The starting design was an 84-residue helical minibinder, modelled against a DUF1931 domain-containing protein from a Thorarchaeota archaeon.

Target sequence: MSSLAKRESTIWGYEMSKKAKPVAKTGKYTFYVKKAIQDFARDKDMMVGSDAYDAFNNAINHLLLDAAARCKDNKRKTLKAYDF

Starting binder: SQRRLERIIRRALRRFLRKVAEAEEKSPDGEVSEEQKLRAGVEVLKEIDSEEEKIIAAMAFIKFVSEIGGLNPEEVAAFLAKNF

Predicted structure:
Amino acid sequence: MSSLAKRESTIWGYEMSKKAKPVAKTGKYTFYVKKAIQDFARDKDMMVGSDAYDAFNNAINHLLLDAAARCKDNKRKTLKAYDF
Amino acid sequence: SQRRLERIIRRALRRFLRKVAEAEEKSPDGEVSEEQKLRAGVEVLKEIDSEEEKIIAAMAFIKFVSEIGGLNPEEVAAFLAKNF
Repeated sequence: MSSLAKRESTIWGYEMSKKAKPVAKTGKYTFYVKKAIQDFARDKDMMVGSDAYDAFNNAINHLLLDAAARCKDNKRKTLKAYDF
Repeated sequence: SQRRLERIIRRALRRFLRKVAEAEEKSPDGEVSEEQKLRAGVEVLKEIDSEEEKIIAAMAFIKFVSEIGGLNPEEVAAFLAKNF
């Protein structure tokens, strides 16, 4: 999981503004993303319990892994719609 | 179920990346700003009829553009809450 997450970050290569990627975001970033997701859902009167988040996370990680494999097989570093 | 979650997430990410690719093609220098990407996400969410599916797609969008795209998850979630 951890090595795969690091590989996913490198492989995704989704270009964003340099302002959007401060170095301090690395190891804590997944925690902040989970918090942001839970806060957003709560704002829309939806609760994201641990089980619901785990199911969501498993689903999206499976899709990202498959898409990353296709991207890597084509020697690309940027995910495209047709990789999903 | 897991397969249902994957279908919802896959559709949302595909649509998002297609809109980004369209913006890239129209851009004189091939660049797409963070704001354009966020607006593309909002457009995808507006196309979804089910509130449950909208929230799942929003969760996928937050995770994808934050973890892969390097955008600040709190800012992404706030943008969606304001425009969603």

Every structure and binding outcome described here was computed, and none was measured.

The binder's first helix lay along the target's A55, A59, L63 and terminal F84. Its third helix covered a hydrophobic patch around the target's I37, F40, F56 and I60, and its fourth ran past the target's Y32, A36 and F40. This design was the initial lead, and all mutations were made in the binder.

## Candidate 1

We begin with A58T and K63P, both in helix 3. The alanine had rested on the target's F40, while the lysine lay across the target's V33, F56 and I60 and hydrogen-bonded to N57. Computed binding went down sharply, and no reliable pose emerged. Proline lacks a backbone amide hydrogen and may have disrupted the helix, though the threonine could also have contributed.

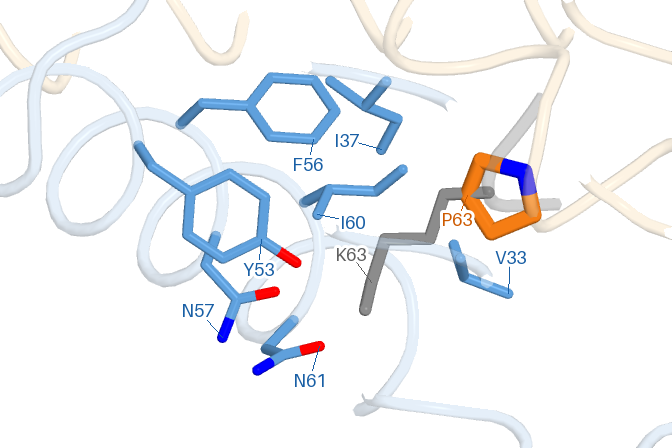
K63P on the earlier pose near the target's V33, F56, N57 and I60, with the old side chain gray, the new one orange and target residues blue. Here and below, any dashes link polar atoms that lie close in one sampled model; only those that persist from model to model count as bonds in the text.

## Candidate 2

Next came Q2W, R18I and I56L. The glutamine had touched the target's A59, while the arginine and isoleucine only grazed the target's A81 and F56, respectively. The set was predicted to diminish binding greatly. With no dependable pose, the cause remained unclear.

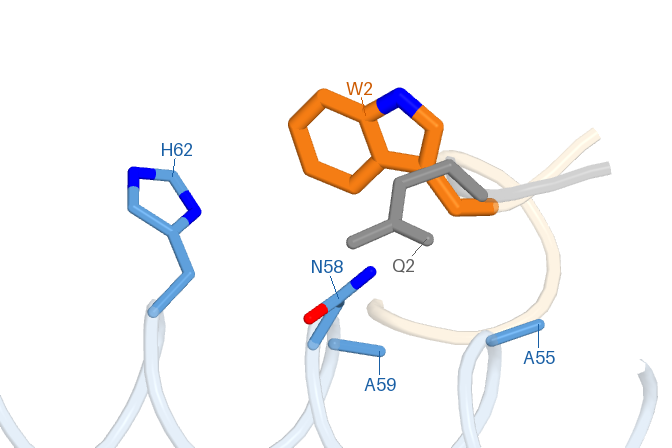
Q2W on the earlier pose, beside the target's A55, N58, A59 and H62.

## Candidate 3

K63E was combined with G69A and V76T, at positions without steady target contact. Computed binding went far down. The glutamate kept the lysine's hydrophobic contacts but lost the hydrogen bond to the target's N57, and the binder shifted. A shorter, negatively charged side chain may suit this site poorly.

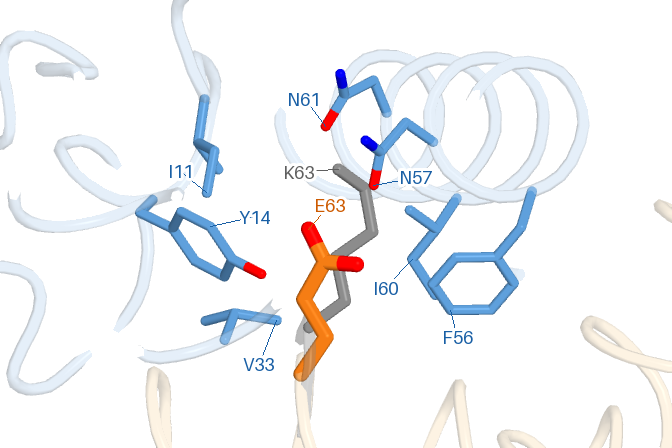
K63E among the target's V33, F56, N57 and I60.

## Candidate 4

L17M replaced a leucine nestled against the target's K80, A81 and F84, and A60Y an alanine touching the target's F56. A large drop in computed binding followed, with no trustworthy pose. Tyrosine may have been too bulky for the alanine's space.

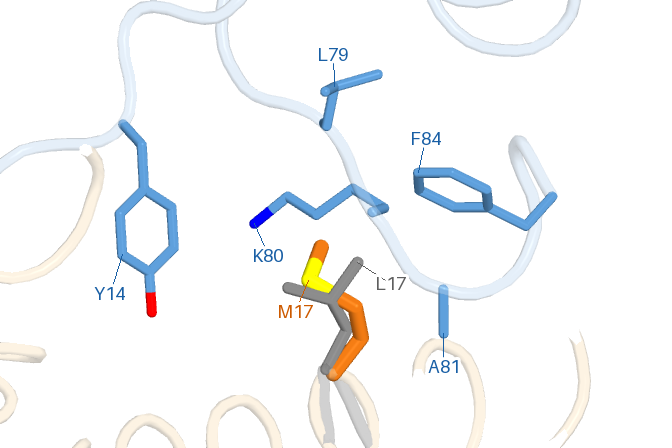
L17M on the earlier pose, near the target's K80, A81 and F84.

## Candidate 5

F64H and E67W changed neighbours on helix 3. The phenylalanine had leaned on the target's L64 and L79, the glutamate on the target's V33. Together they were predicted to diminish binding severely. In a shifted pose, tryptophan reached the target's Y29, but histidine only brushed the leucines. A smaller, more polar ring probably suited them less well.

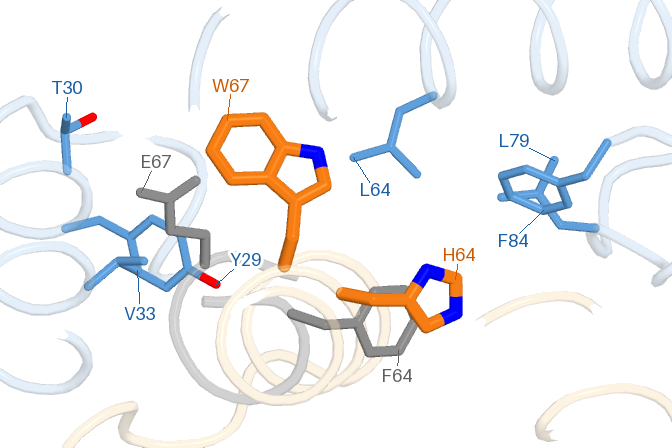
E67W and F64H with the target's Y29, V33, L64 and L79.

## Candidate 6

E24Y and E52P replaced glutamates that had no steady hold on the target. Computed binding went down steeply. The tyrosine found the target's I11 and the proline grazed its M46, but the pose moved, and the binder's E6 lost its hydrogen bond to the target's H62. Proline may have distorted helix 3.

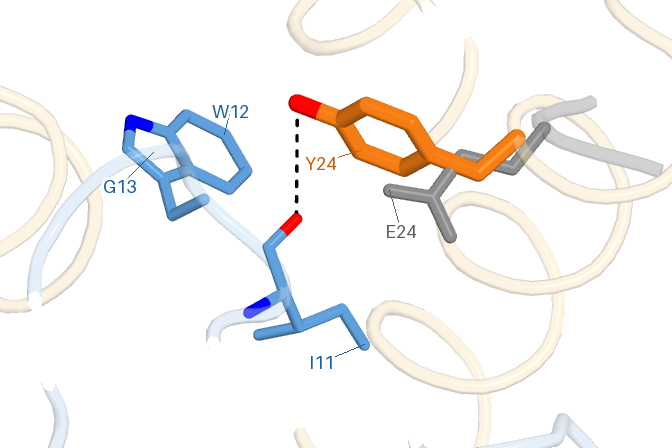
E24Y near the target's I11, W12 and G13, with the old binder laid onto the new pose.

## Candidate 7

This candidate carried M59I, G69V and L80V. The methionine had spanned the target's I37, V48 and F56, the leucine had met the target's F40, and the glycine had no regular partner. Computed binding went down. The isoleucine no longer reached the target's V48, and V80 lost the target's F40, suggesting that both sites need longer side chains.

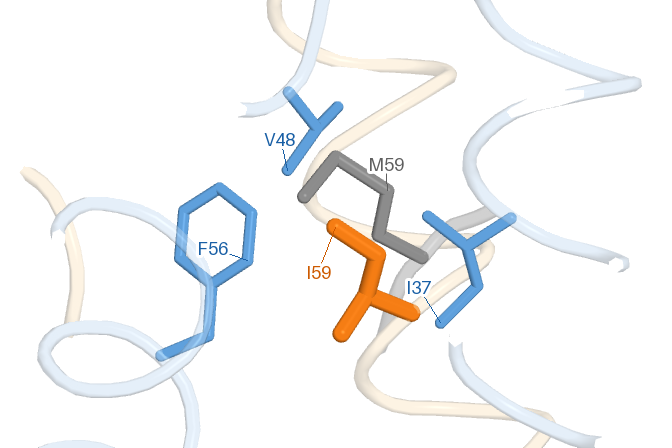
M59I with the target's I37, V48 and F56.

## Candidate 8

R18I, at the arginine skimming the target's A81, was paired with K63E, at the lysine bonded to the target's N57. The pair was predicted to diminish binding. The isoleucine remained peripheral, while the glutamate lost the target's V33 and N57 as the pose shifted. Again, the missing lysine was a plausible cause.

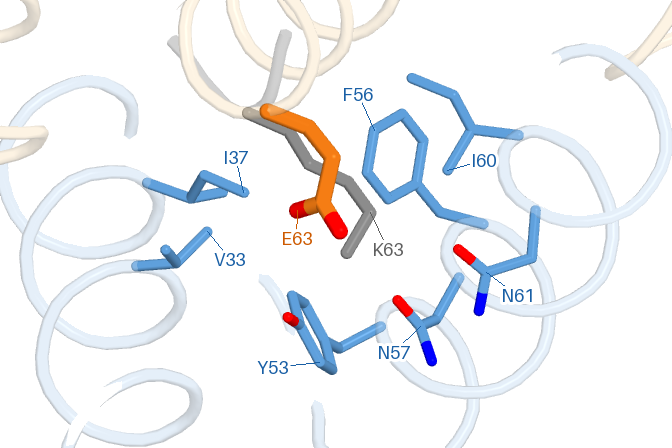
K63E beside the target's V33, F56, N57 and I60.

## Candidate 9

I9Q altered an isoleucine tucked among the target's F56, A59, I60 and L63, and E74I a glutamate just reaching the target's A36. Computed binding went down heavily, leaving no credible pose. Burying a polar amide in that greasy patch was probably costly.

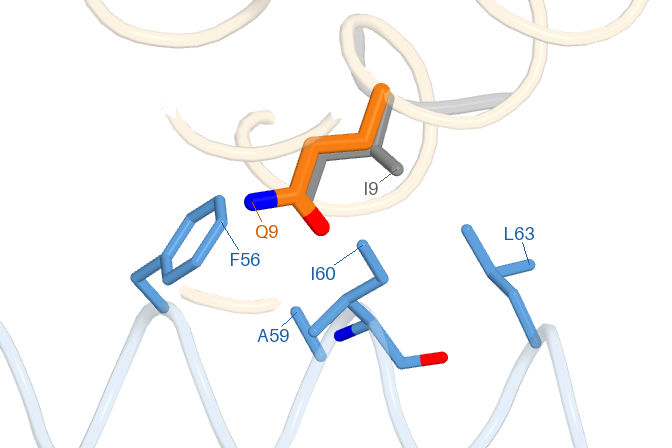
I9Q on the earlier pose, among the target's F56, A59, I60 and L63.

## Candidate 10

Here the mutations were I56L, I68V and F84A. The binder's I56 had grazed the target's F56, its I68 had touched the target's W12, and its terminal phenylalanine had covered the target's F40 and K44. Computed binding went up, and this became the current lead, with all three carried forward.

The leucine and valine kept their predecessors' contacts. The alanine gave up the target's F40, which the binder's I55 now touched. These changes did not clearly explain the gain.

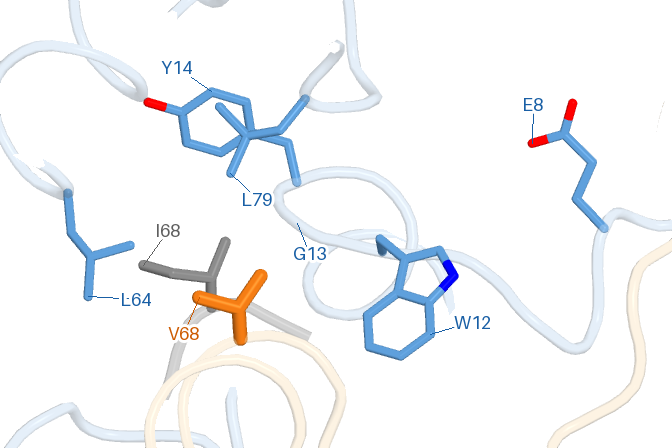
I68V near the target's W12, L64 and L79.

## Candidate 11

K37R, I62L and K63Y were made on that lead. There, the binder's K37 touched the target's W12, I62 sat on the target's I37 and F40, and K63 hydrogen-bonded to the target's N57 and N61. The trio was predicted to diminish binding markedly. The pose shifted, and on the target the arginine lost W12, the leucine traded F40 for V33, and the tyrosine kept the bond to N61 but not N57. The binder's K54 also approached the target's K44, possibly adding repulsion.

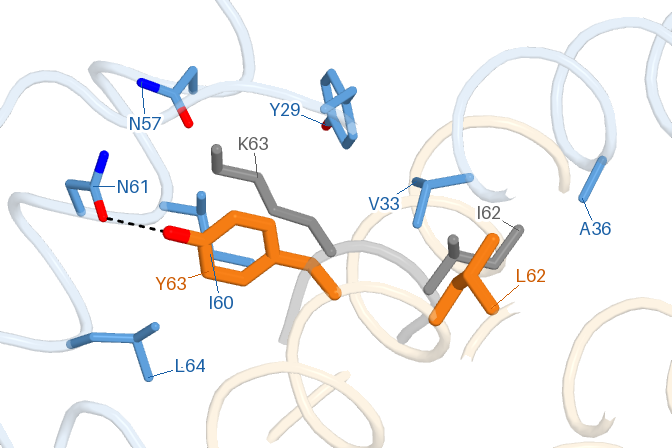
K63Y and I62L near the target's V33, A36, N57, I60 and N61.

## Candidate 12

I55G, F64H and A84V followed. On the target, the isoleucine had contacted F40, K44 and M46, the phenylalanine W12, L64, L79 and F84, and the alanine just the edge of K44. Computed binding went a long way down, and the pose was uncertain. Glycine and histidine probably removed too much hydrophobic surface.

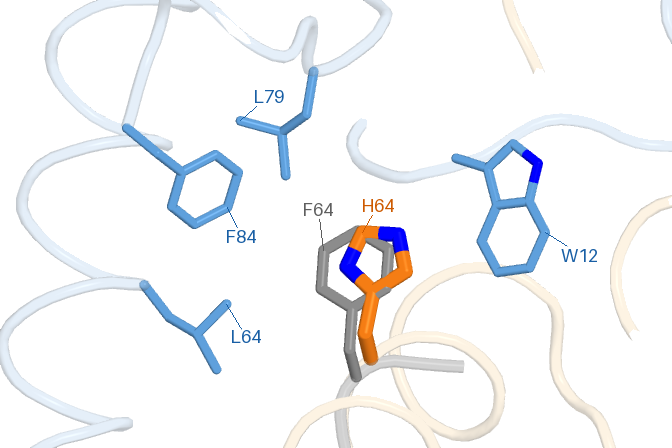
F64H on the earlier pose, among the target's W12, L64, L79 and F84.

## Candidate 13

I9T changed the isoleucine lying on the target's F56, I60 and L63. With it came E67K and A84V, at light contacts with the target's Y29 and V33, and K44, respectively. This combination was predicted to diminish binding substantially and gave no reliable pose. Like glutamine earlier, threonine may have been too polar for position 9.

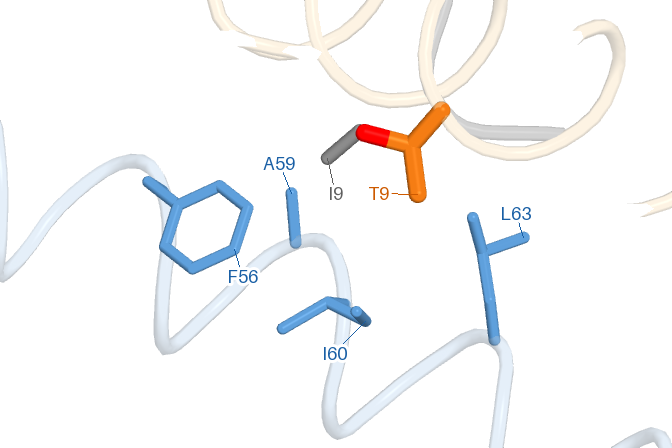
I9T on the earlier pose, facing the target's F56, A59, I60 and L63.

## Candidate 14

L5I, R14N and I62L were tried together. The leucine had met the target's A55, the arginine had hydrogen-bonded to the backbone of the target's F84, and the isoleucine had rested on the target's I37 and F40. Computed binding went down sharply. In the altered pose, I5 added the target's A59, the shorter asparagine bonded to the target's A81 backbone instead, and L62 again lost the target's F40. Arginine's reach and isoleucine's shape may both have mattered.

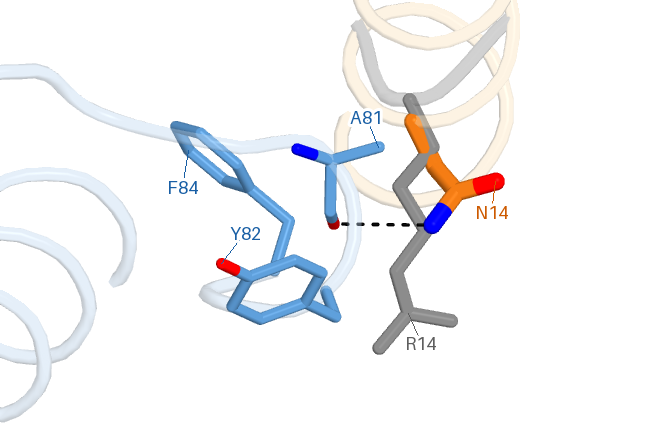
R14N beside the target's A81, Y82 and F84.

## Candidate 15

L17M, at the leucine against the target's K80, A81 and F84, joined K63Q, at the lysine bonded to the target's N57 and N61. The fall in computed binding was large. Yet methionine added the target's L79, and glutamine lost only the bond to the target's N61. The contacts hardly explained so big a drop, though lysine's charge or length may have counted.

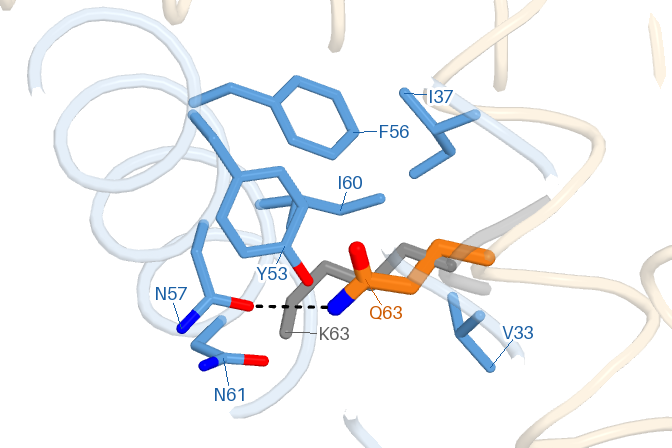
K63Q near the target's F56, N57, I60 and N61.

## Candidate 16

The same leucine and lysine were changed by L17M and K63I, along with E67L at the glutamate brushing the target's Y29 and V33. These were predicted to diminish binding greatly. L67 gained the target's V23 and held its Y29 more closely, but M17 lost the target's K80, and I63 bonded to neither asparagine. Extra hydrophobic contact apparently did not compensate.

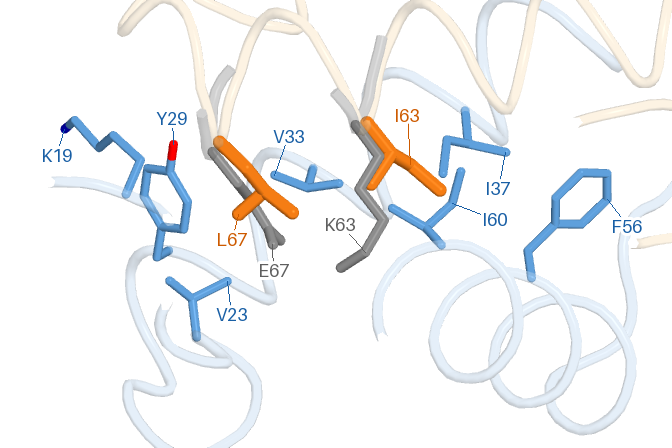
K63I and E67L with the target's V23, Y29, I37, F56 and I60.

## Candidate 17

V68I and A84F restored two starting residues. The valine had touched the target's W12, and the alanine had skimmed the target's K44. The pair was predicted to boost binding and became the current lead. The isoleucine only grazed the target's L79, while the phenylalanine again covered the target's F40 and K44, the likelier source of the gain.

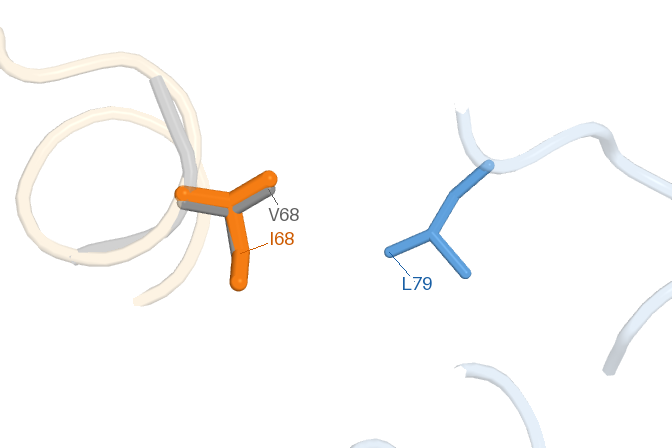
V68I near the target's L79, with the old binder laid onto the new pose.

## The resulting design

Candidate 17 was the best overall, with a confidently predicted interface.

Final binder: SQRRLERIIRRALRRFLRKVAEAEEKSPDGEVSEEQKLRAGVEVLKEIDSEEEKILAAMAFIKFVSEIGGLNPEEVAAFLAKNF

It differed from the start only by I56L, which isolated that mutation as predicted to boost binding. The leucine sat against the target's F56, which isoleucine had only grazed, perhaps because its branch lies farther from the backbone. The model also showed a salt bridge from the binder's E24 to the target's K80.

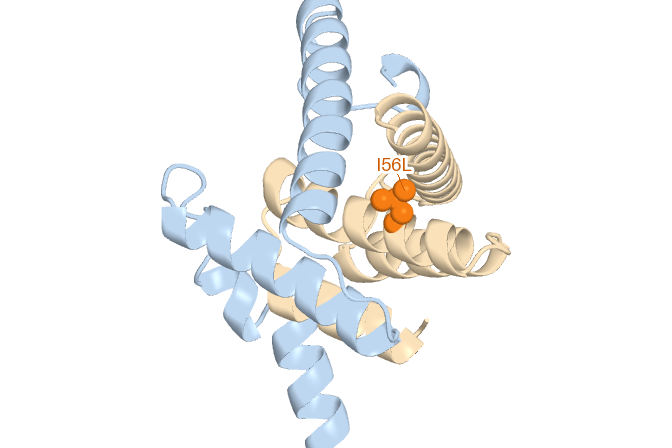
The final complex, with the target pale blue, the binder pale orange and the changed side chain, L56, as orange spheres.

## What this target wants

The predictions favored hydrophobic side chains of the right shape. The binder's I9, L56 and M59 covered the target's F56, its I62, L80 and F84 covered the target's F40, and its F64 met the target's L64 and L79. Around these, they favored the binder's L17 and I55 for packing, and its E6, R14 and K63 for hydrogen bonds to the target's H62, F84 backbone and N57.

They disfavored helical prolines, polar residues at binder positions 9 and 64, shorter side chains at 55, 59 and 80, and every replacement tried for K63. Those mutations always came with others, so each individual warning remains an inference.